The target was a nuclear transport factor 2 family protein from Propionibacteriales: MEAAVNKQAAINGYAAFSAMDPEAAMKDISDSILWVVGGNNLLTGEYVGKQAVGDLWMKIVEKGFKTTPREFIAEGDKVVVLCDTELDGELGQTADVLSYDAEGKLVRFDTFGDEAVLDRVFPI

The starting binder was a nanobody (VHH): QVQLQESGGGLVQPGGSLRLSCAASGTEVKRALMGWYRQAPGKERELVASIFRSGFIYYAESVEGRFTISRDNVKNTLYLQMNSLKPEDTAMYYCRDIQEGSWGQGTQVTVSS

A model of the two together, with the target as the first chain:
């Protein structure tokens, strides 16, 4: 969709997640979502579809995950979100890359900057 | 201080049903992210089902269609209706206030063939 529309969808999604409203958080997420987790930890991998993403979200919420977006940068079909984070009491920062389709649905999510924290909190 | 007390476990044949209850105090089930976990012998606790403040419900794939989480906000009680029980559902079942972190003491469910 247009960059401004994608940006607003991202803003709404992060706000809903912070409010612990997963239905609203998934409103603009495609049924074919690919959510990618890096690092070398128990969560590392690809999560395809809303069920798998919900499974992932529950695991990080169980460890006190919080994310506060500082800036949304939209261009083309992508939105980059710069976030301050907390996980298992440890403060951190991420850059999240959100890719949208022509219908304005999120089809891919990549996070960068969290691998060391994830490896420590979810050790193999 | 949050306190959670589970009940309703027992021995049941495969295909049978049980209803678990979790009486809560020190937290309101209508305002919390509440969940049921289970722990089979030699395994880690795993999330089975949760219910969000909004009423949104999450199920682990292994129990979806067979288990139903619900709450009674007047009695401040969380429920897990477990139908079509299988031997692999045998575990200690725990109630949790997920964000606060408190656990109940657990109730044993045994499904014997």
């Amino acid at each position: 969709m247009e960059a401004a529309v994608n940006k607003q969808a991202a803003i709404n999604g992060y706000a809903a997640f912070s409010a612990m409203d997963p239905e609203a958080a998934m409103k603009d997420i495609s049924d074919s979502i690919l959510w990618v987790v890096g690092g070398n930890n128990l969560l590392t991998g690809e999560y395809v579809g809303k069920q798998a993403v919900g499974d992932l979200w529950m695991k990080i919420v169980e460890k006190g995950f919080k994310t506060t977006p500082r800036e949304f940068i939209a261009e083309g079909d992508k939105v980059v979100v710069l976030c301050d984070t907390e996980l298992d009491g440890e403060l951190g920062q991420t850059a999240d890359v959100l890719s949208y389709d022509a219908e304005g649905k999120l089809v891919r999510f990549d996070t960068f900057g969290d691998e060391a924290v994830l490896d420590r909190v979810f050790p193999i | 201080q949050v306190q959670l007390q589970e009940s309703g476990g027992g021995l049941v044949q495969p295909g049978g049903s049980l209803r678990l209850s979790c009486a809560a105090s020190g937290t309101e089930v209508k305002r919390a992210l509440m969940g049921w976990y289970r722990q089979a012998p030699g395994k880690e606790r795993e999330l089975v089902a949760s219910i969000f403040r909004s009423g949104f419900i999450y199920y682990a794939e292994s129990v979806e269609g067979r288990f139903t989480i619900s709450r009674d906000n007047v009695k401040n009680t969380l429920y897990l209706q477990m139908n079509s029980l299988k031997p692999e559902d045998t575990a200690m079942y725990y109630c949790r206030d997920i964000q606060e972190g408190s656990w109940g003491q657990g109730t044993q469910v045994t499904v014997s063939s």

The site comprised two stretches of the target. One ran from loop residues Met20 and Asp21 into helical Pro22 and Glu23, and the other included helical Gly54, Asp55, Met58, Val61 and Glu62. The nanobody's CDR2 spanned both, with support from CDR3 and from framework residues Tyr37 and Leu47. Numbering is sequential along each chain and follows no antibody scheme. All structures and binding outcomes here were computed, not measured.

The first variant, Lys30→Arg/Arg31→Ile, changed two CDR1 residues that had no lasting contact with the target. Adding these swaps was predicted to make binding no different, so the starting design remained the running best. Neither new side chain engaged the target, which probably explains why losing a positive charge mattered little.

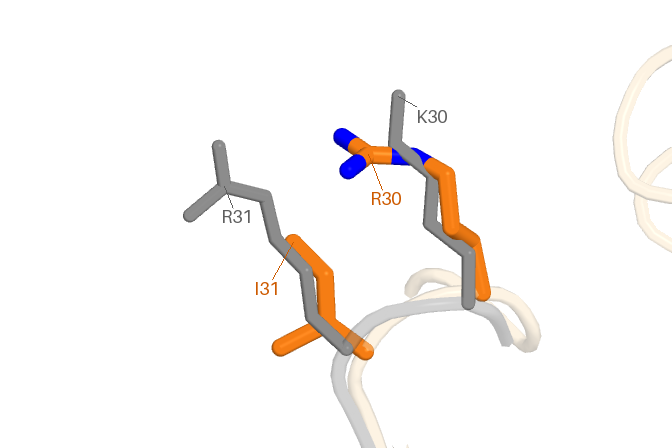
Lys30→Arg/Arg31→Ile is shown with old side chains in gray and new ones in orange, with no target residue (blue in close-ups) near enough to draw. Dashes in these pictures mark polar contacts in a single prediction; the discussion ignores those that don't recur across predictions.

Ser50→Thr/Tyr59→Leu altered CDR2, where Ser50 grazed target Met58 and the backbone of Tyr59 hydrogen-bonded to target Gln51. Engineered into the running best, the pair loosened predicted binding and was dropped. No reliable pose emerged. A backbone bond need not depend on its side chain, so the cause may have been crowding at position 50 or altered support for the strand.

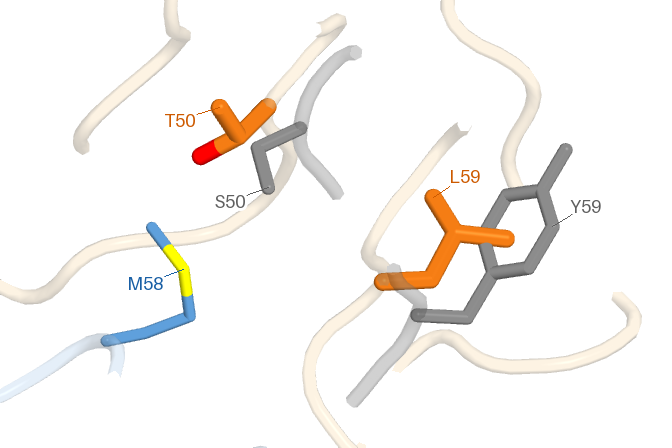
Ser50→Thr/Tyr59→Leu is shown with target Met58.

Phe52→Leu/Tyr59→Gly replaced a CDR2 ring lying against target Met20, Pro22 and Met58, along with the residue bonded to target Gln51. Predicted binding was far down against the running best, and the binder could not be placed with confidence. Leucine may cover that nonpolar patch less fully, while glycine may make the backbone too flexible.

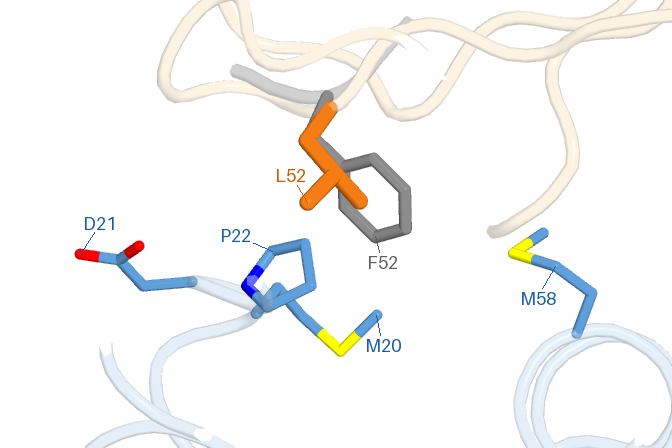
Phe52→Leu is laid onto the earlier design's pose, with target Met20, Asp21, Pro22 and Met58.

Phe56→Val/Arg96→Asn removed a CDR2 ring resting on target Pro22 and Glu23, and a CDR3 salt bridge to target Glu62. The pair was a large loss for modelled binding and left the pose uncertain. Valine lacks a flat face to lay against proline, and asparagine is short and uncharged, so either could have been responsible.

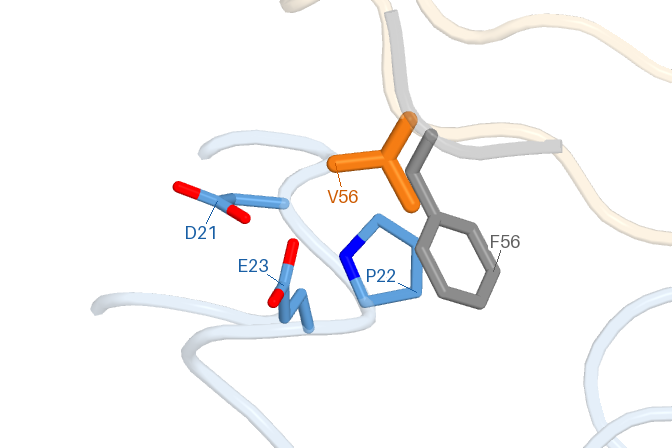
Phe56→Val is shown with target Asp21, Pro22 and Glu23.

Ser50→Gly/Phe52→Met changed two neighbours of target Met58, of which the phenylalanine also met target Met20 and Pro22. With these swaps in place, the nanobody was expected to bind far worse. There was no dependable structure to inspect. Methionine is nonpolar but flexible, so the ring's shape may have been missed, although glycine could also have unsettled CDR2.

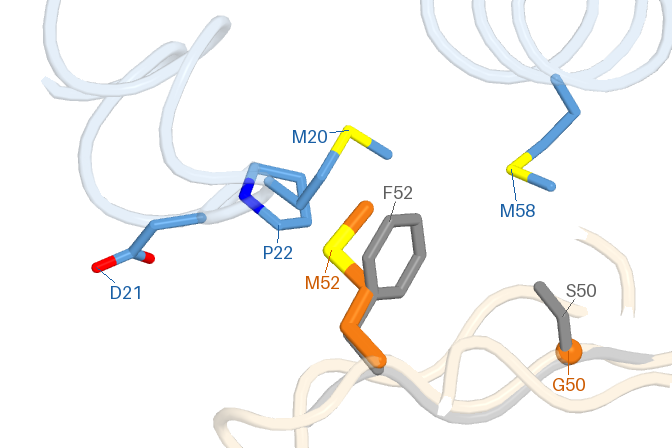
Ser50→Gly/Phe52→Met is laid onto the earlier design's pose, with target Met20, Asp21, Pro22 and Met58.

Phe52→Tyr/Phe56→Leu changed both binder rings that touched target Pro22. Predicted affinity worsened sharply, and no clear binding mode was found. Tyrosine may have pushed a hydroxyl into nonpolar surroundings, and leucine offered less flat surface than the ring it replaced.

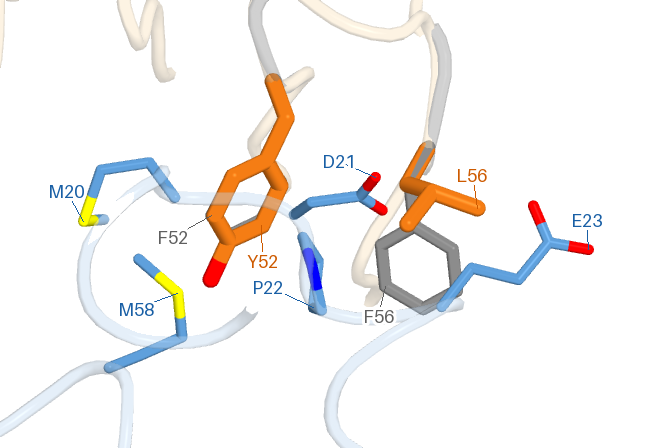
Phe52→Tyr/Phe56→Leu is laid onto the earlier design's pose, with target Met20, Asp21, Pro22, Glu23 and Met58.

Arg53→Pro/Gly101→Gln changed one residue in CDR2 and one in CDR3, neither in regular contact with the target. Adding the pair was predicted to make binding much tighter, and this became the running best. Pro53 settled against target Met20, while Gln101 formed no stable contact. Binder Leu33 also gained contact with target Met20, and binder Leu47 with target Glu62. Proline plausibly added nonpolar surface and stiffened the loop beside Phe52, but the two swaps were never tested apart.

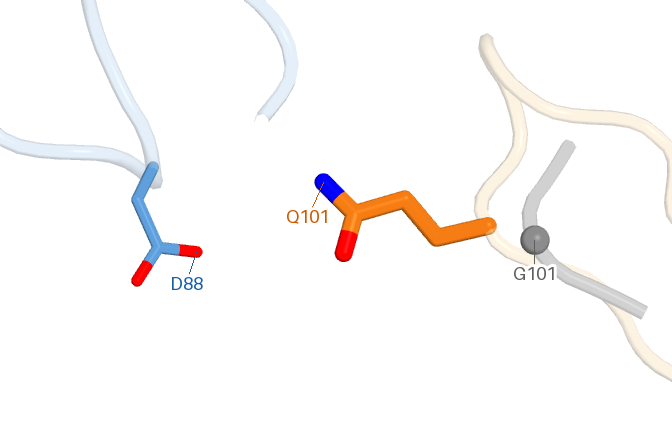
Gly101→Gln is shown with target Asp88.

Ser54→Thr/Ile57→Leu fell within CDR2, where Ser54 now touched target Asp21 and Ile57 had no consistent partner on the target. Built into the running best, the swaps tightened predicted binding and were carried forward. Thr54 still touched Asp21, and Leu57 stayed out of contact. The contacts do not explain the gain, though a subtle change in loop shape is possible.

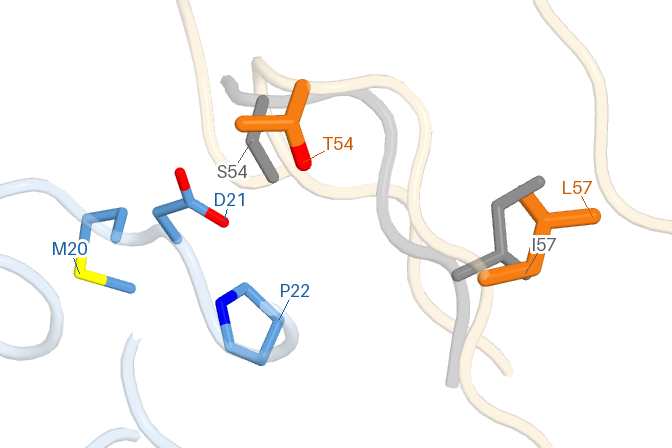
Ser54→Thr/Ile57→Leu is shown with target Met20, Asp21 and Pro22.

Glu28→Thr/Glu100→Thr removed acidic side chains from CDR1 and CDR3, neither of which engaged the target. Computed binding was roughly flat against the running best, and the pair was not kept. The threonines did not engage it either, suggesting that these charges contributed little to recognition.

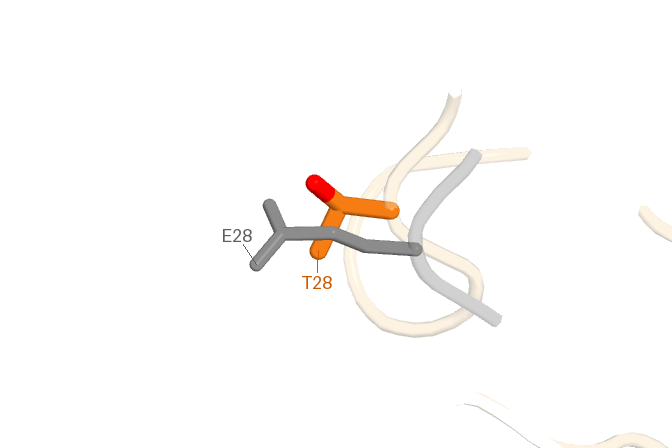
Glu28→Thr is shown with no target residue close enough to draw.

Phe52→Tyr/Arg96→Leu changed the ring over target Met20, Pro22 and Met58, and the arginine that now hydrogen-bonded to the backbone of target Glu62. This was a heavy loss for predicted binding, with no trustworthy pose. Leucine's side chain cannot make that bond, and the tyrosine hydroxyl may again have suited the nonpolar patch poorly.

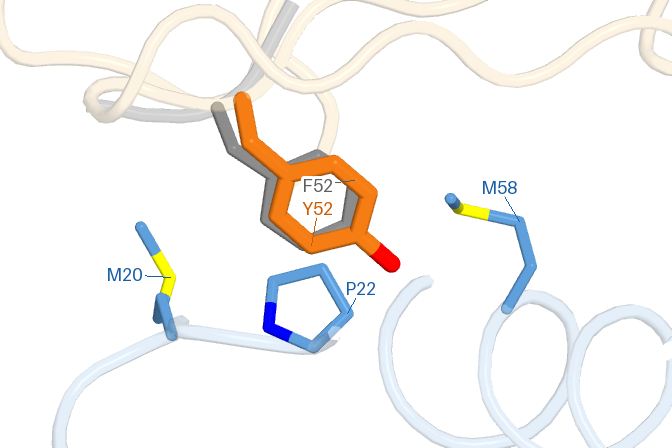
Phe52→Tyr is shown with target Met20, Pro22 and Met58.

Arg31→Leu/Glu100→Thr replaced CDR1 and CDR3 residues that made no sustained contact with the target. With both in place, the nanobody was expected to bind about the same, and the running best stood. The new residues also stayed unengaged. Binder Tyr58 lost its packing against target Asp55, apparently at little cost.

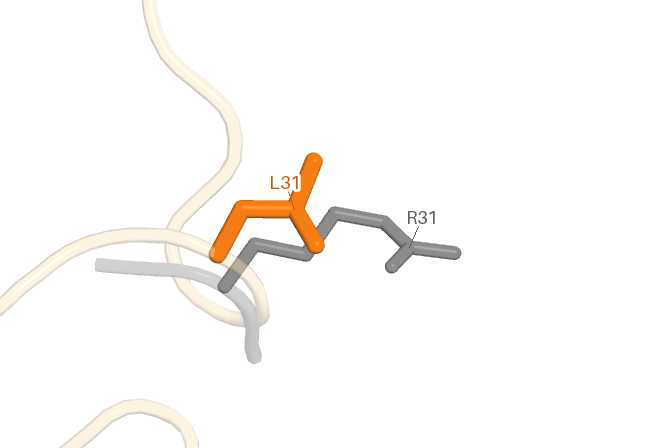
Arg31→Leu is shown with no target residue within drawing distance.

Tyr58→Ser/Gln99→Glu changed a CDR2 tyrosine that lay against target Asp55 and Met58 and hydrogen-bonded to the aspartate, plus a CDR3 glutamine that brushed target Met20. Predicted affinity worsened. Ser58 no longer held the target, although Glu99 rested against Met20. Serine keeps a hydroxyl but is probably too short to reach the helix, and the added charge at position 99 may also have been unwelcome at this acidic site.

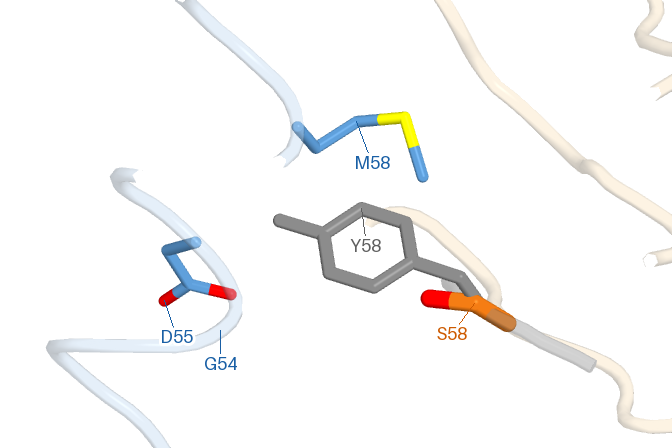
Tyr58→Ser is shown with target Gly54, Asp55 and Met58.

Phe56→Trp/Tyr58→Arg replaced the ring on target Pro22 and Glu23 and the ring on target Asp55 and Met58. Adding the pair was predicted to make binding much weaker. Yet Arg58 formed a salt bridge with target Asp55, bonded to the backbone of Gln51 and lay along Gly54, Asp55 and Met58. Trp56 kept Pro22 but lost Glu23, and binder Leu47 parted from target Met58. New polar bonds, it seems, need not make up for a disturbed fit.

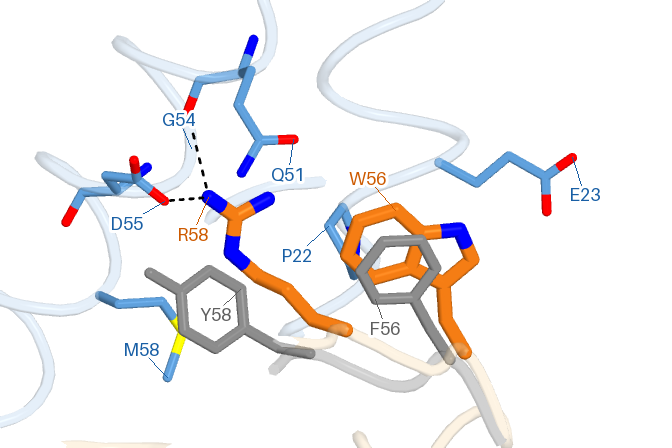
Phe56→Trp/Tyr58→Arg is shown with target Pro22, Glu23, Gln51, Gly54, Asp55 and Met58.

Lys30→Arg/Ala32→Thr changed two CDR1 residues with no persistent hold on the target. Engineered into the running best, the swaps tightened modelled binding, and both were kept. Neither new residue engaged the target, and binder Leu47 lost contact with target Met58, so the contacts leave the gain unexplained. Arg30 had appeared in a neutral pair, which hints at an indirect effect of Thr32, but both the partner swap and the background differed.

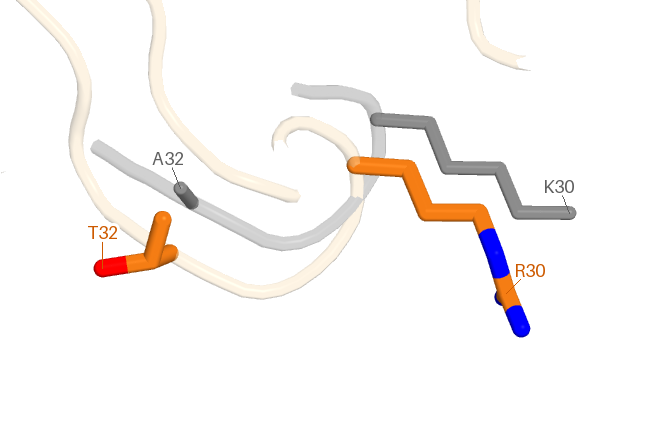
Lys30→Arg/Ala32→Thr is shown with no target residue near enough to draw.

Ser50→Gln/Tyr58→Phe enlarged the serine at the edge of target Met58 and removed the hydroxyl from the tyrosine bonded to target Asp55. Predicted binding fell far below that of the running best, and the pose was unresolved. The missing hydroxyl, crowding by glutamine, or both could account for this.

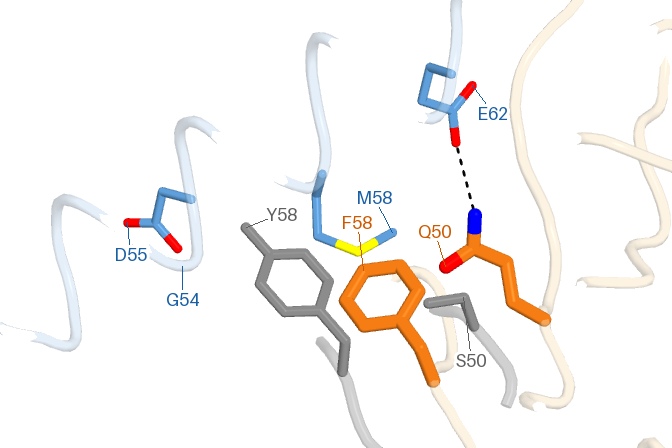
Ser50→Gln/Tyr58→Phe is shown with target Gly54, Asp55, Met58 and Glu62.

Phe52→Val/Tyr58→Val replaced the two binder rings on target Met58, which between them also reached Met20, Pro22 and Asp55. The pair was a large loss for computed binding and gave no convincing pose. Two short, branched side chains probably could not span the same surface.

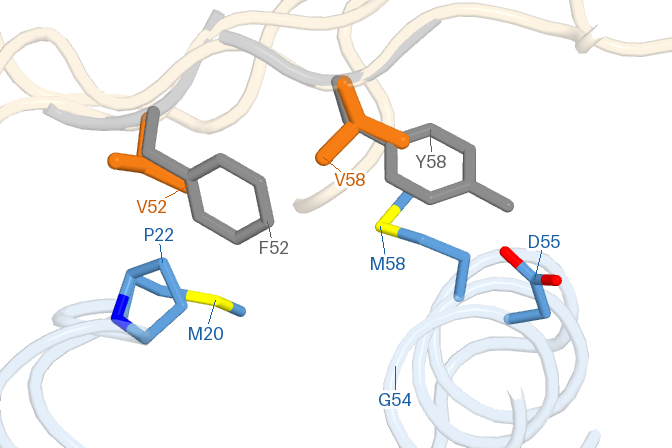
Phe52→Val/Tyr58→Val is laid onto the earlier design's pose, with target Met20, Pro22, Gly54, Asp55 and Met58.

The best design overall carried Lys30→Arg/Ala32→Thr/Arg53→Pro/Ser54→Thr/Ile57→Leu/Gly101→Gln. It was predicted to bind far better than the start, through a confidently modelled interface.

Its sequence was: QVQLQESGGGLVQPGGSLRLSCAASGTEVRRTLMGWYRQAPGKERELVASIFPTGFLYYAESVEGRFTISRDNVKNTLYLQMNSLKPEDTAMYYCRDIQEQSWGQGTQVTVSS

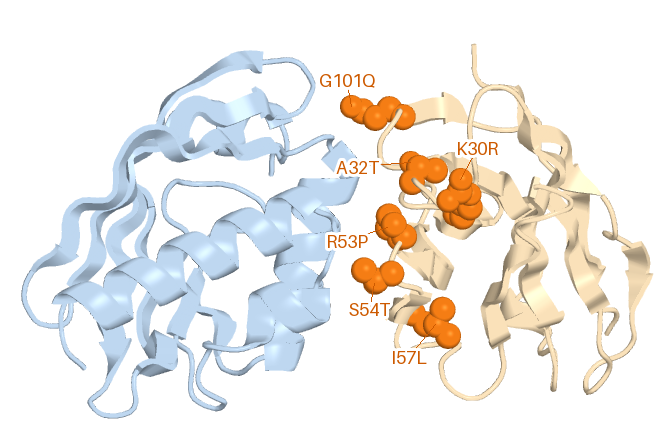
The whole final complex is shown with the target in pale blue, the binder in pale orange and the side chains that differ from the start as orange spheres.

Against this target, the predictions favor a CDR2 that covers the nonpolar patch of Met20, Pro22 and Met58, with hydrogen bonds to the acidic residues beside it. On the binder, that means Phe52 over the patch, Phe56 against target Pro22 and Glu23, and Tyr58 offering its ring to target Met58 and a hydrogen bond to Asp55. Compact Pro53 and Thr54 extend the contact along target Met20 and Asp21. Binder Tyr37, Leu47 and Arg96 hold target Glu62 through packing and hydrogen bonds, while binder Ile98 meets target Val61 and binder Gln99 meets target Met20.

The predictions argue against replacing binder Phe52, Phe56, Tyr58 or Arg96, even where one aromatic ring stands in for another, and variants altering Ser50 or Tyr59 also fared poorly. Because every swap came in a pair, these preferences remain inferences. The predicted gains came from keeping that core intact and varying positions that began with little or no contact, especially those beside the CDR2 rings.